The target was an IS200/IS605 family accessory protein, TnpB-related, from Holdemanella, possibly a single domain of it.

Target sequence: YARVNEKHNSPNKAVAYELMDYGEYFIVKAIFEKHMNLPKTDTLYGAIGIDINVDHIALCETNMDGNIVLIKKYPIHKENTKNKRNEELYQLAIEIMEQCKSKKKSLVVEDLNFKQLKTRMLYRPKKENKTLSSFAYKKILEKLERKCLMNEVDVIKVDPRNTSKIGKEKYTKIKGLSVHYCAAYVINRRGMGFVN

Starting binder, a nanobody numbered sequentially along its chain: QVQLVESGGGSVQPGGSLRLSCVVSGYTFGIYAMGWFRQVPGKGLEWVSGINLNVGITYYADSVKGRFTISQDNAKNTVYLQMNSLKPEDTAMYYCAALQRAPGGKPQAPYWGKGTQVTVSS

Computed backbone of the complex, before any changes:
């Protein structure tokens, strides 16, 4: 990691190391990396998208063309005691983070902004256990984000609107997959910059 | 392409406050880090504060910790720097900068704006 000094082409430039002779890009990026814990994954060769549900997480990995190369389901056992459930969520966060890290692929999740979440919950059928489900989603996401941050895995948050609907309508017949895997696929594609 | 426009600079007395804004426009997908830098003429570029946009974790240089607060408003594509208890040594040109991953993960140069002047003097 090169030490950062000054702009290369300015009358105000300071002494530059040989690695930093090639311009402001090295200097600014190196300063960010020196002071912040930043991710080392990207979506160049694909991404890993997840759809978080009350009783499972659906995972979809893609290649550089945005095509599915892996799907996986992680159960969440609601009947477990508080301690067993916390340990389960912790292990799921490790598992998902490790897949992203080992493949150098960013994790893609729905953006659960509180205002947007409230609006979406009013759109989706509501029942008393949905409040607990929203809390469980928040817990899982928080554990994932912290674990990914500690391990330099990028977490990309995407517009959550109609991910399940588009997944169901566009991909279940073509891919022969459940709505949940197809939703994870739509989330993944949005993270890679595709339009659905 | 991404464009950054800083505003909110000005002159203030020691102990005063200013709020800088950095409005982000263009293709913002993949921006994952933003921050503030400052430069005094004849001196080097100094990092002031940064934010990891995915998780909202904030970072501060020791010289501004406790006085400055970086925050974001995703609805307005804007990052703020609230500067309190300003000192004469905070006088500088302040720049907003951003890191972006291009679609497909290709590296890109950081983006930054033209700066906004902050002057702290009696």
């Amino acid at each position: 990691y090169a030490r950062v000094n000054e702009k290369h082409n300015s009358p105000n430039k300071a002494v530059a190391y040989e690695l930093m002779d090639y311009g402001e890009y090295f200097i600014v990026k190196a300063i960010f990396e020196k002071h912040m814990n930043l991710p080392k994954t990207d979506t160049l060769y694909g991404a890993i998208g997840i759809d978080i549900n009350v009783d499972h997480i659906a995972l979809c990995e893609t290649n550089m063309d945005g095509n599915i190369v892996l799907i996986k389901k992680y159960p969440i056992h609601k009947e477990n005691t508080k301690n067993k459930r916390n340990e389960e969520l912790y292990q799921l966060a490790i598992e998902i983070m490790e897949q992203c890290k080992s493949k150098k692929k960013s994790l893609v999740v729905e953006d659960l902004n509180f205002k947007q979440l409230k609006t979406r919950m009013l759109y989706r059928p509501k029942k008393e256990n949905k409040t607990l489900s929203s809390f469980a989603y928040k817990k899982i996401l928080e554990k994932l984000e912290r674990k990914c941050l500690m391990n330099e895995v990028d977490v990309i948050k995407v517009d959550p609107r109609n991910t399940s609907k588009i997944g169901k309508e566009k991909y279940t017949k073509i891919k022969g997959l459940s709505v949940h895997y197809c939703a994870a696929y739509v989330i993944n594609r949005r993270g890679m910059g595709f339009v659905n | 392409q991404v464009q950054l426009v800083e505003s909110g600079g000005g002159s203030v007395q020691p102990g005063g406050s200013l709020r800088l804004s950095c409005v982000v426009s263009g293709y913002t997908f993949g921006i994952y880090a933003m921050g503030w830098f400052r430069q005094v003429p004849g001196k080097g570029l100094e990092w002031v504060s940064g934010i990891n946009l995915n998780v909202g974790i904030t970072y501060y240089a020791d010289s501004v910790k406790g006085r400055f607060t970086i925050s974001q408003d995703n609805a307005k594509n804007t990052v703020y720097l609230q500067m309190n208890s300003l000192k004469p040594e905070d006088t500088a040109m302040y720049y907003c900068a951003a890191l972006q991953r291009a679609p497909g993960g290709k590296p890109q140069a950081p983006y930054w704006g033209k700066g906004t002047q902050v002057t702290v003097s009696s």

All structures here came from models, and every effect on binding was predicted by scoring those modelled interfaces rather than measured.

The first mutant combined Y59L in CDR2 with G104S in CDR3, and ranked far lower than the starting design. Binder Y59 had rested against target M36, while G104 had only grazed target T43, L44 and M192. The mutant could not be placed reliably on the target, so its contacts are unknown and neither mutation can be singled out. The starting design remained the reference.

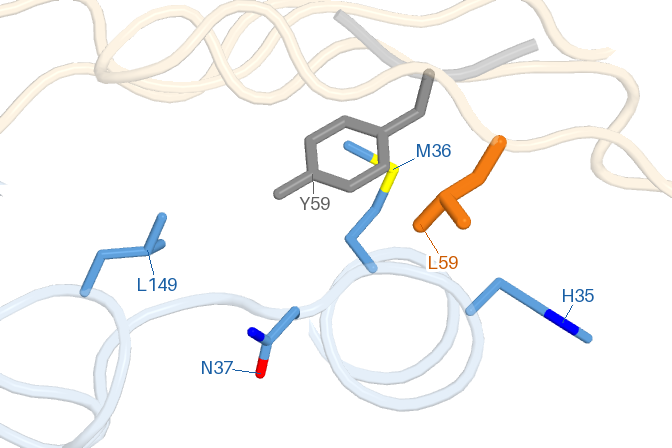
Y59L near target H35, M36, N37 and L149, with the old side chain in gray, the new one in orange and target residues in blue. Each close-up shows one of several predicted models, with close polar atoms joined by dashes; some don't hold up in repeat predictions, and the text doesn't count them.

N54G, in CDR2, was computed to be favorable. The asparagine had hydrogen-bonded to target D154 and the backbone of V155, and through its own backbone to K157. Glycine only brushed target E145 and K157, and the binder settled into a different position. Losing hydrogen bonds does not explain a gain, but a more flexible loop may have allowed a better overall fit. This mutant became the reference.

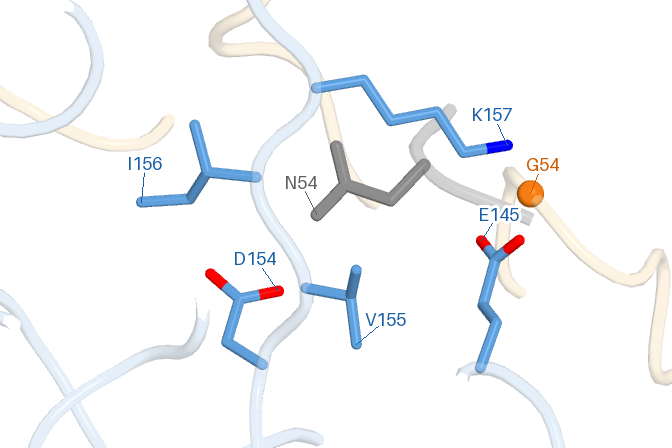
N54G beside target E145, D154, V155, I156 and K157.

I51V left the ranking essentially unchanged. Both side chains at this CDR2 position had only marginal contact with target M36, so removing one carbon probably mattered little. Elsewhere, binder W112 gained contact with target L19, and binder N52 lost its hydrogen bond to the backbone of target N37. The reference kept I51.

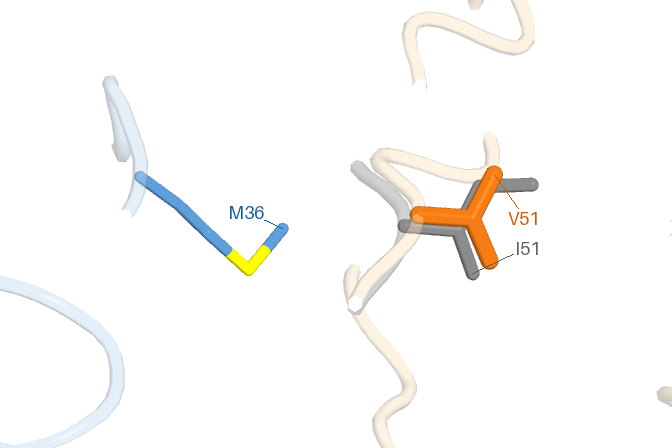
I51V next to target M36.

Together, G54A and R101A were expected to hurt. In CDR3, R101 had lain against target D154 and I156, forming a salt bridge with D154 and a hydrogen bond to the backbone of V155. Alanine could do little more than graze D154. A54 met target L149, but binder V55 lost that contact as the nanobody moved. The missing salt bridge is a plausible cause, though the pair does not isolate it. Neither mutation was kept.

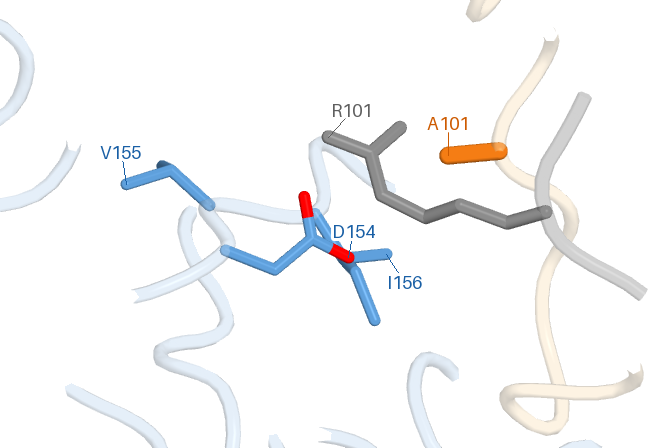
R101A with target D154, V155 and I156.

R101Y on its own ranked far below the reference and was dropped. No dependable model of the complex emerged, so the tyrosine's contacts could not be read. A rigid, neutral ring cannot reproduce arginine's salt bridge to target D154, which suggests that the interaction helped hold the binder in place.

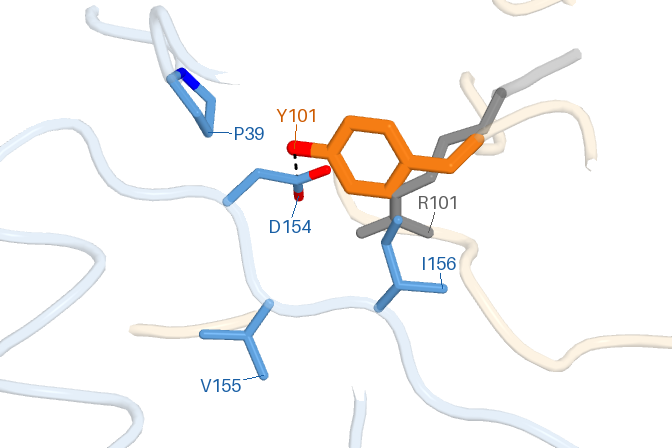
R101Y among target P39, D154, V155 and I156.

G104T was computed to be about neutral. Like glycine, threonine only skimmed target T43, L44 and M192. This CDR3 position apparently had room for a small branched side chain but offered it nothing useful, and the reference retained glycine.

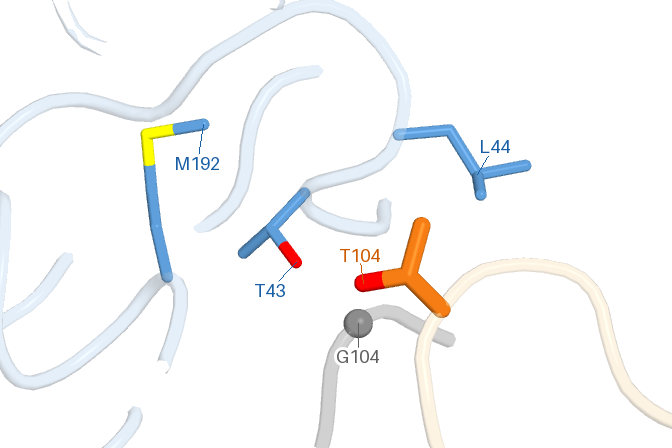
G104T near target T43, L44 and M192.

The CDR2 pair G54R and I57V ranked lower. R54 formed a hydrogen bond to the backbone of target V155, while V57 preserved the isoleucine's contact with target L149. In the rearranged complex, however, binder R101 lost its own bond to V155 and its close fit against target D154. The two arginines may have competed for one site, although a cost from the shorter valine cannot be excluded. The pair was discarded.

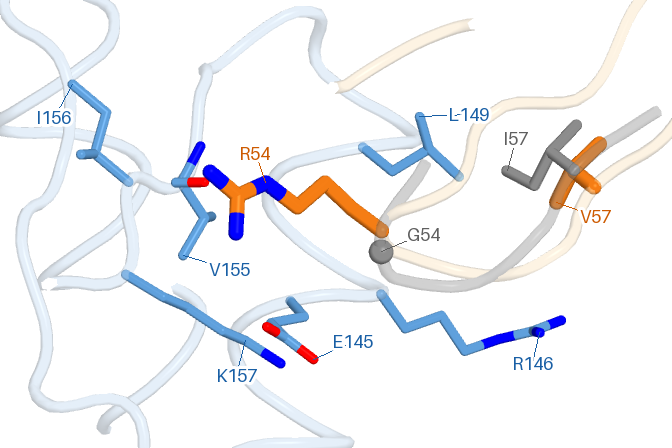
G54R and I57V with target E145, R146, L149, V155, I156 and K157.

A109L, in CDR3, was expected to help. Alanine had been at the edge of contact with target Y17, and leucine found no consistent partner in this model. The binder did reposition, bringing framework residue W112 against target E24. The leucine's own contacts do not account for the gain, which may have come indirectly through the new placement. A109L joined N54G in the reference.

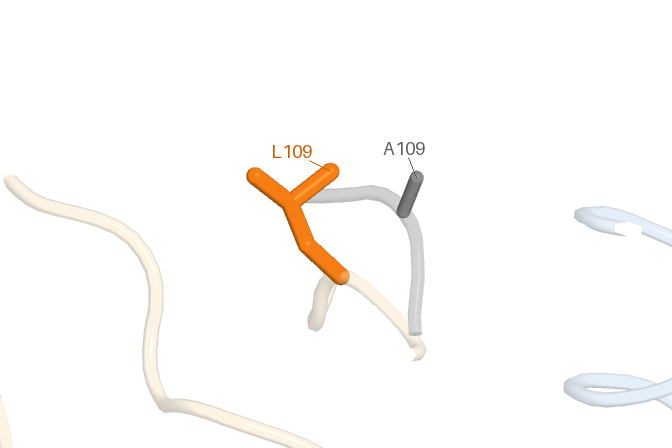
A109L, with the old binder overlaid on the new pose and no target residue near enough to be drawn.

With I57W, the design ranked lower. Isoleucine had covered both L149 and M150 on a target helix, whereas tryptophan kept only M150. The binder shifted, and a new hydrogen bond from its G104 backbone to target T43 did not make up the difference. This hydrophobic patch seemed to suit a compact aliphatic side chain better than a broad ring, and I57 stayed.

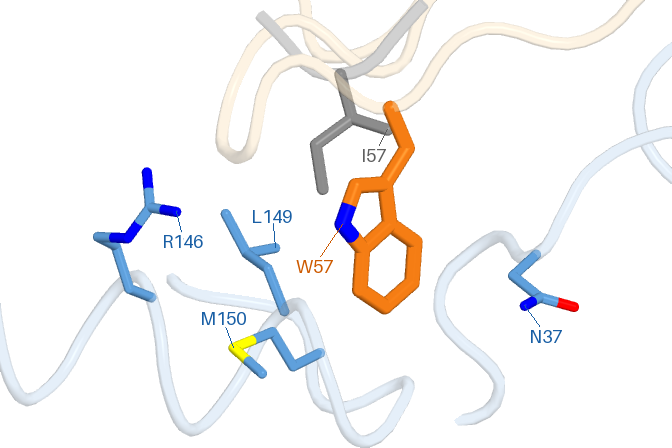
I57W beside target N37, R146, L149 and M150.

Two CDR3 mutations, P107I and Y111R, were jointly computed to be favorable. Neither original residue had a stable partner. Now I107 made a nonpolar contact with target P39, and R111 lay against the ring of target Y25, a surface well suited to arginine's long chain and flat, charged tip.

As the binder moved, its G104 backbone hydrogen-bonded to target T43. Binder Y32 gained a hydrogen bond to the backbone of target N37, while binder N52 and Y59 lost theirs. Engaging two idle positions probably helped, but the credit cannot be divided between them. Both mutations were carried into the reference.

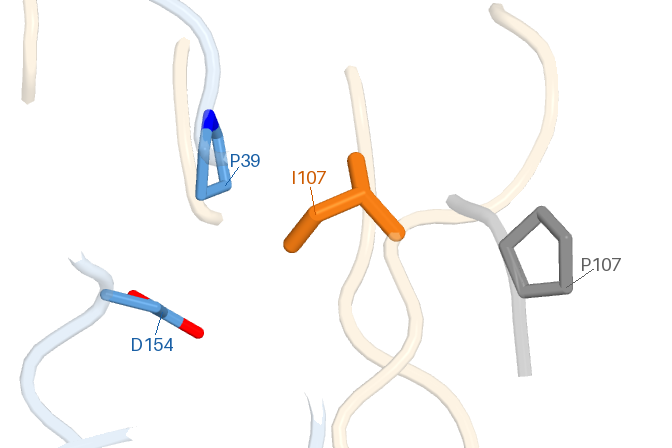
P107I near target P39 and D154, with the old binder overlaid on the new pose.

R101M was computed to be strongly unfavorable. Methionine reached target D42 and D154, but offered neither the salt bridge to D154 nor the hydrogen bond to the V155 backbone. The binder moved, losing the bond from its Y32 to target N37 and the backbone pairing of its G104 with target T43. Length without charge appeared to be a poor match for this acidic spot, so arginine was retained.

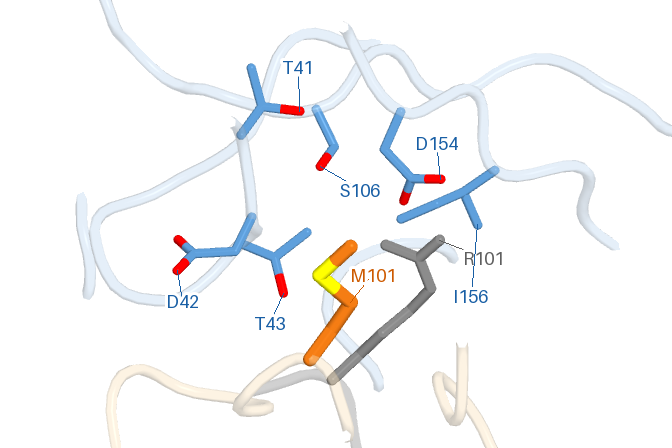
R101M with target T41, D42, T43, D154 and I156, the old binder overlaid on the new pose.

Y32F in CDR1, combined with I51F, was expected to hurt. F32 still sat against target L38 and P39, but without a hydroxyl it could not hydrogen-bond to the backbone of target N37. F51, like isoleucine, hardly reached target M36. The lost bond is the visible explanation, though the larger residue at 51 might also have strained the binder. Both were left out.

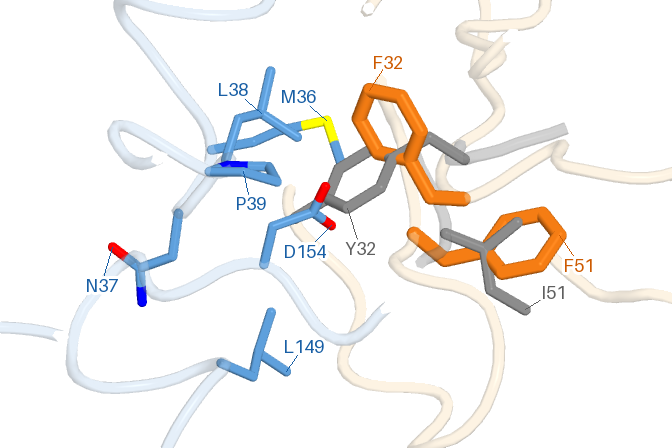
Y32F and I51F near target M36, N37, L38, P39, L149 and D154.

R101K ranked below the reference. Lysine preserved both the salt bridge to target D154 and the hydrogen bond to the V155 backbone, so the contacts at this position do not explain the drop. Elsewhere some contacts formed, while binder K106 loosened against target D42 and binder L109 left target Y22, which it touched in the reference. Arginine's broader tip may have positioned CDR3 better, and it stayed.

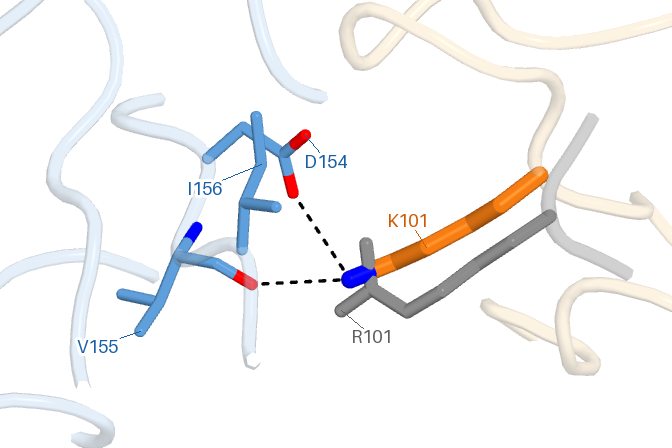
R101K beside target D154, V155 and I156.

In CDR2, V55Y was computed to be unfavorable. Valine had rested on target E145 and R146. Tyrosine gave up R146, extended to target L149 and V155, and hydrogen-bonded to the V155 backbone. Meanwhile, binder N52 lost contact with L149, and binder K106 its close fit against target D42. The ring may have won its contacts at the expense of other residues. The reference kept valine.

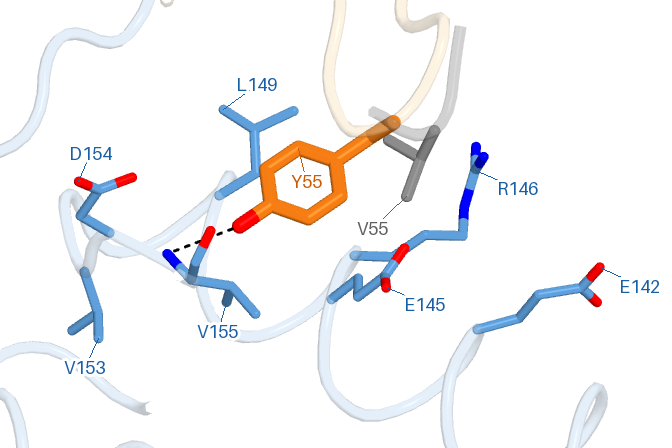
V55Y among target E142, E145, R146, L149, D154 and V155.

Y32K was expected to hurt badly and was not adopted. Lysine formed a salt bridge with target D154, but abandoned the tyrosine's contacts with target L38 and P39 and its bond to the N37 backbone. Binder L99 also lost target L38, and binder K106 lost its salt bridge to target D42. A second positive charge at D154, already paired with binder R101, was apparently a poor exchange for a ring that covered this target loop.

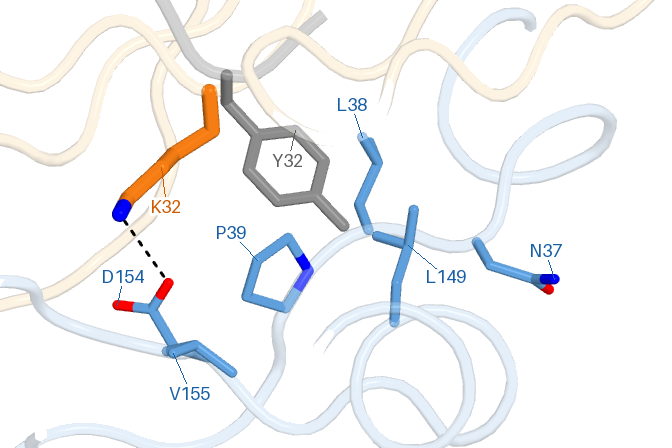
Y32K with target N37, L38, P39, L149, D154 and V155.

The mutant carrying V55T and I107Y ranked much lower. Threonine, similar to valine in shape but polar, left target E145 and R146 and only grazed L149. Y107 lost the isoleucine's hold on target P39 and lay loosely near target Y25 and D42. The binder shifted, and its N52 and I57 both came off target L149. Either mutation could have driven the loss, and neither was kept.

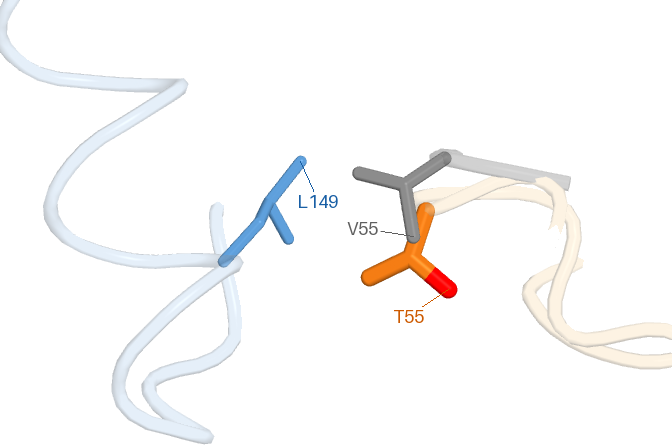
V55T near target L149, with the old binder overlaid on the new pose.

Pairing I51L with R101K was computed to be very unfavorable. Lysine again maintained the interactions with target D154 and V155, and L51 remained on the fringe of target M36. Binder Y32 lost its bond to target N37, framework W47 lost target M36, and L109 lost target Y22. Since R101K alone cost less, I51L seems to have added to the penalty in this background, perhaps by altering the binder's internal packing. The reference was unchanged.

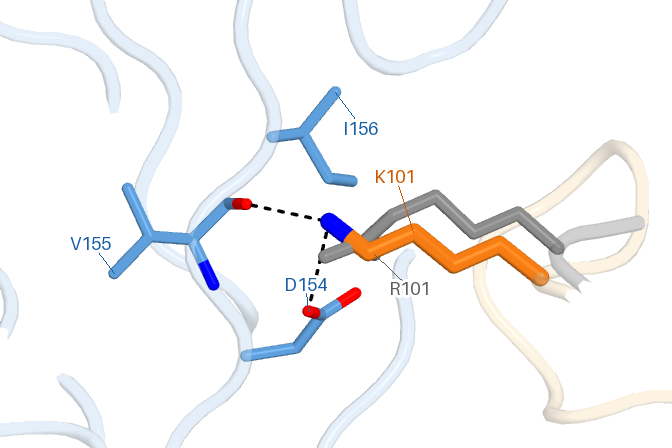
R101K alongside target D154, V155 and I156.

R101S with K106R ranked far lower. Serine hydrogen-bonded to target D154, but supplied neither a salt bridge nor the bond to the V155 backbone. K106 had lain against target D42 and L44 and formed a salt bridge with D42, whereas R106, despite having the same charge, only brushed target Y1. The binder moved, and its G104 lost the backbone pairing with target T43. Both charged CDR3 anchors were disrupted at once, so their shares are unknown. Neither mutation was retained.

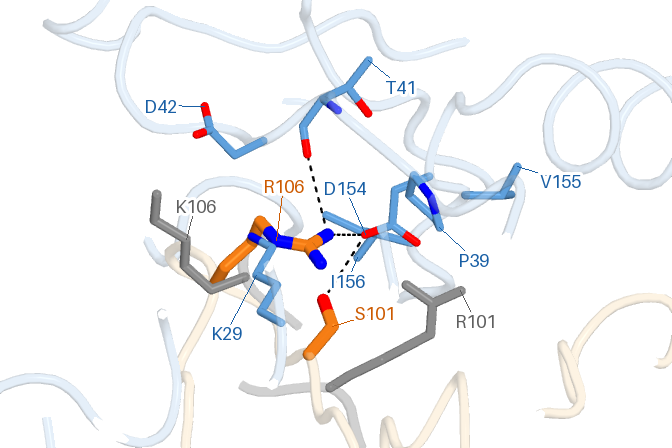
K106R and R101S with target K29, P39, T41, D42, D154, V155 and I156.

The best design overall carried N54G, P107I, A109L and Y111R. It ranked far higher than the starting design, and its interface was predicted with confidence.

Final sequence: QVQLVESGGGSVQPGGSLRLSCVVSGYTFGIYAMGWFRQVPGKGLEWVSGINLGVGITYYADSVKGRFTISQDNAKNTVYLQMNSLKPEDTAMYYCAALQRAPGGKIQLPRWGKGTQVTVSS

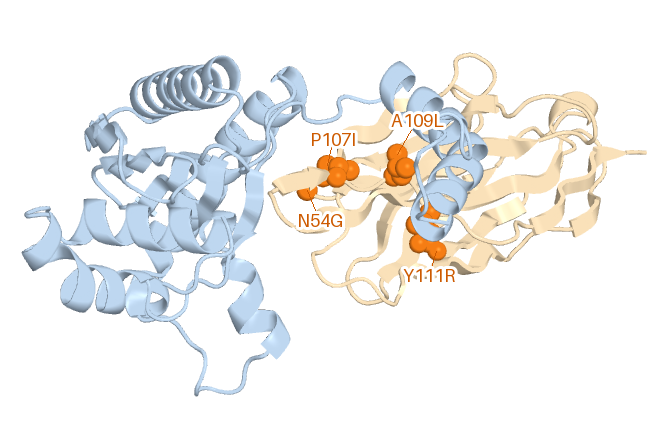
The whole final complex, with the target in pale blue, the binder in pale orange and the side chains that differ from the start as orange spheres.

For this target, the predictions favored arginine at binder position 101, paired with target D154 and the V155 backbone, and tyrosine at 32, covering target L38 and P39 while bonding to the N37 backbone. In the best model, binder K106 paired with target D42, the backbone of G104 and G105 bonded to target T43, and I107 met target P39. CDR2 did best with glycine at 54 and compact aliphatic residues at 55 and 57, against target E145, R146 and L149.

The target stretch from Y22 to M36 was covered by largely hydrophobic binder residues. L109, P110, R111 and W112 spanned Y22 to K29, with leucine favored over alanine at 109. Binder F37, W47, A97 and L99, never varied, lay along target V28, I31, F32 and H35, and Y59 met M36.

The predictions argued against replacing binder R101, even with lysine, against trading Y32 for a charge, and against large aromatic rings at 55 or 57. A new hydrogen bond or salt bridge was not enough on its own to improve predicted binding, especially when established contacts were lost along with it.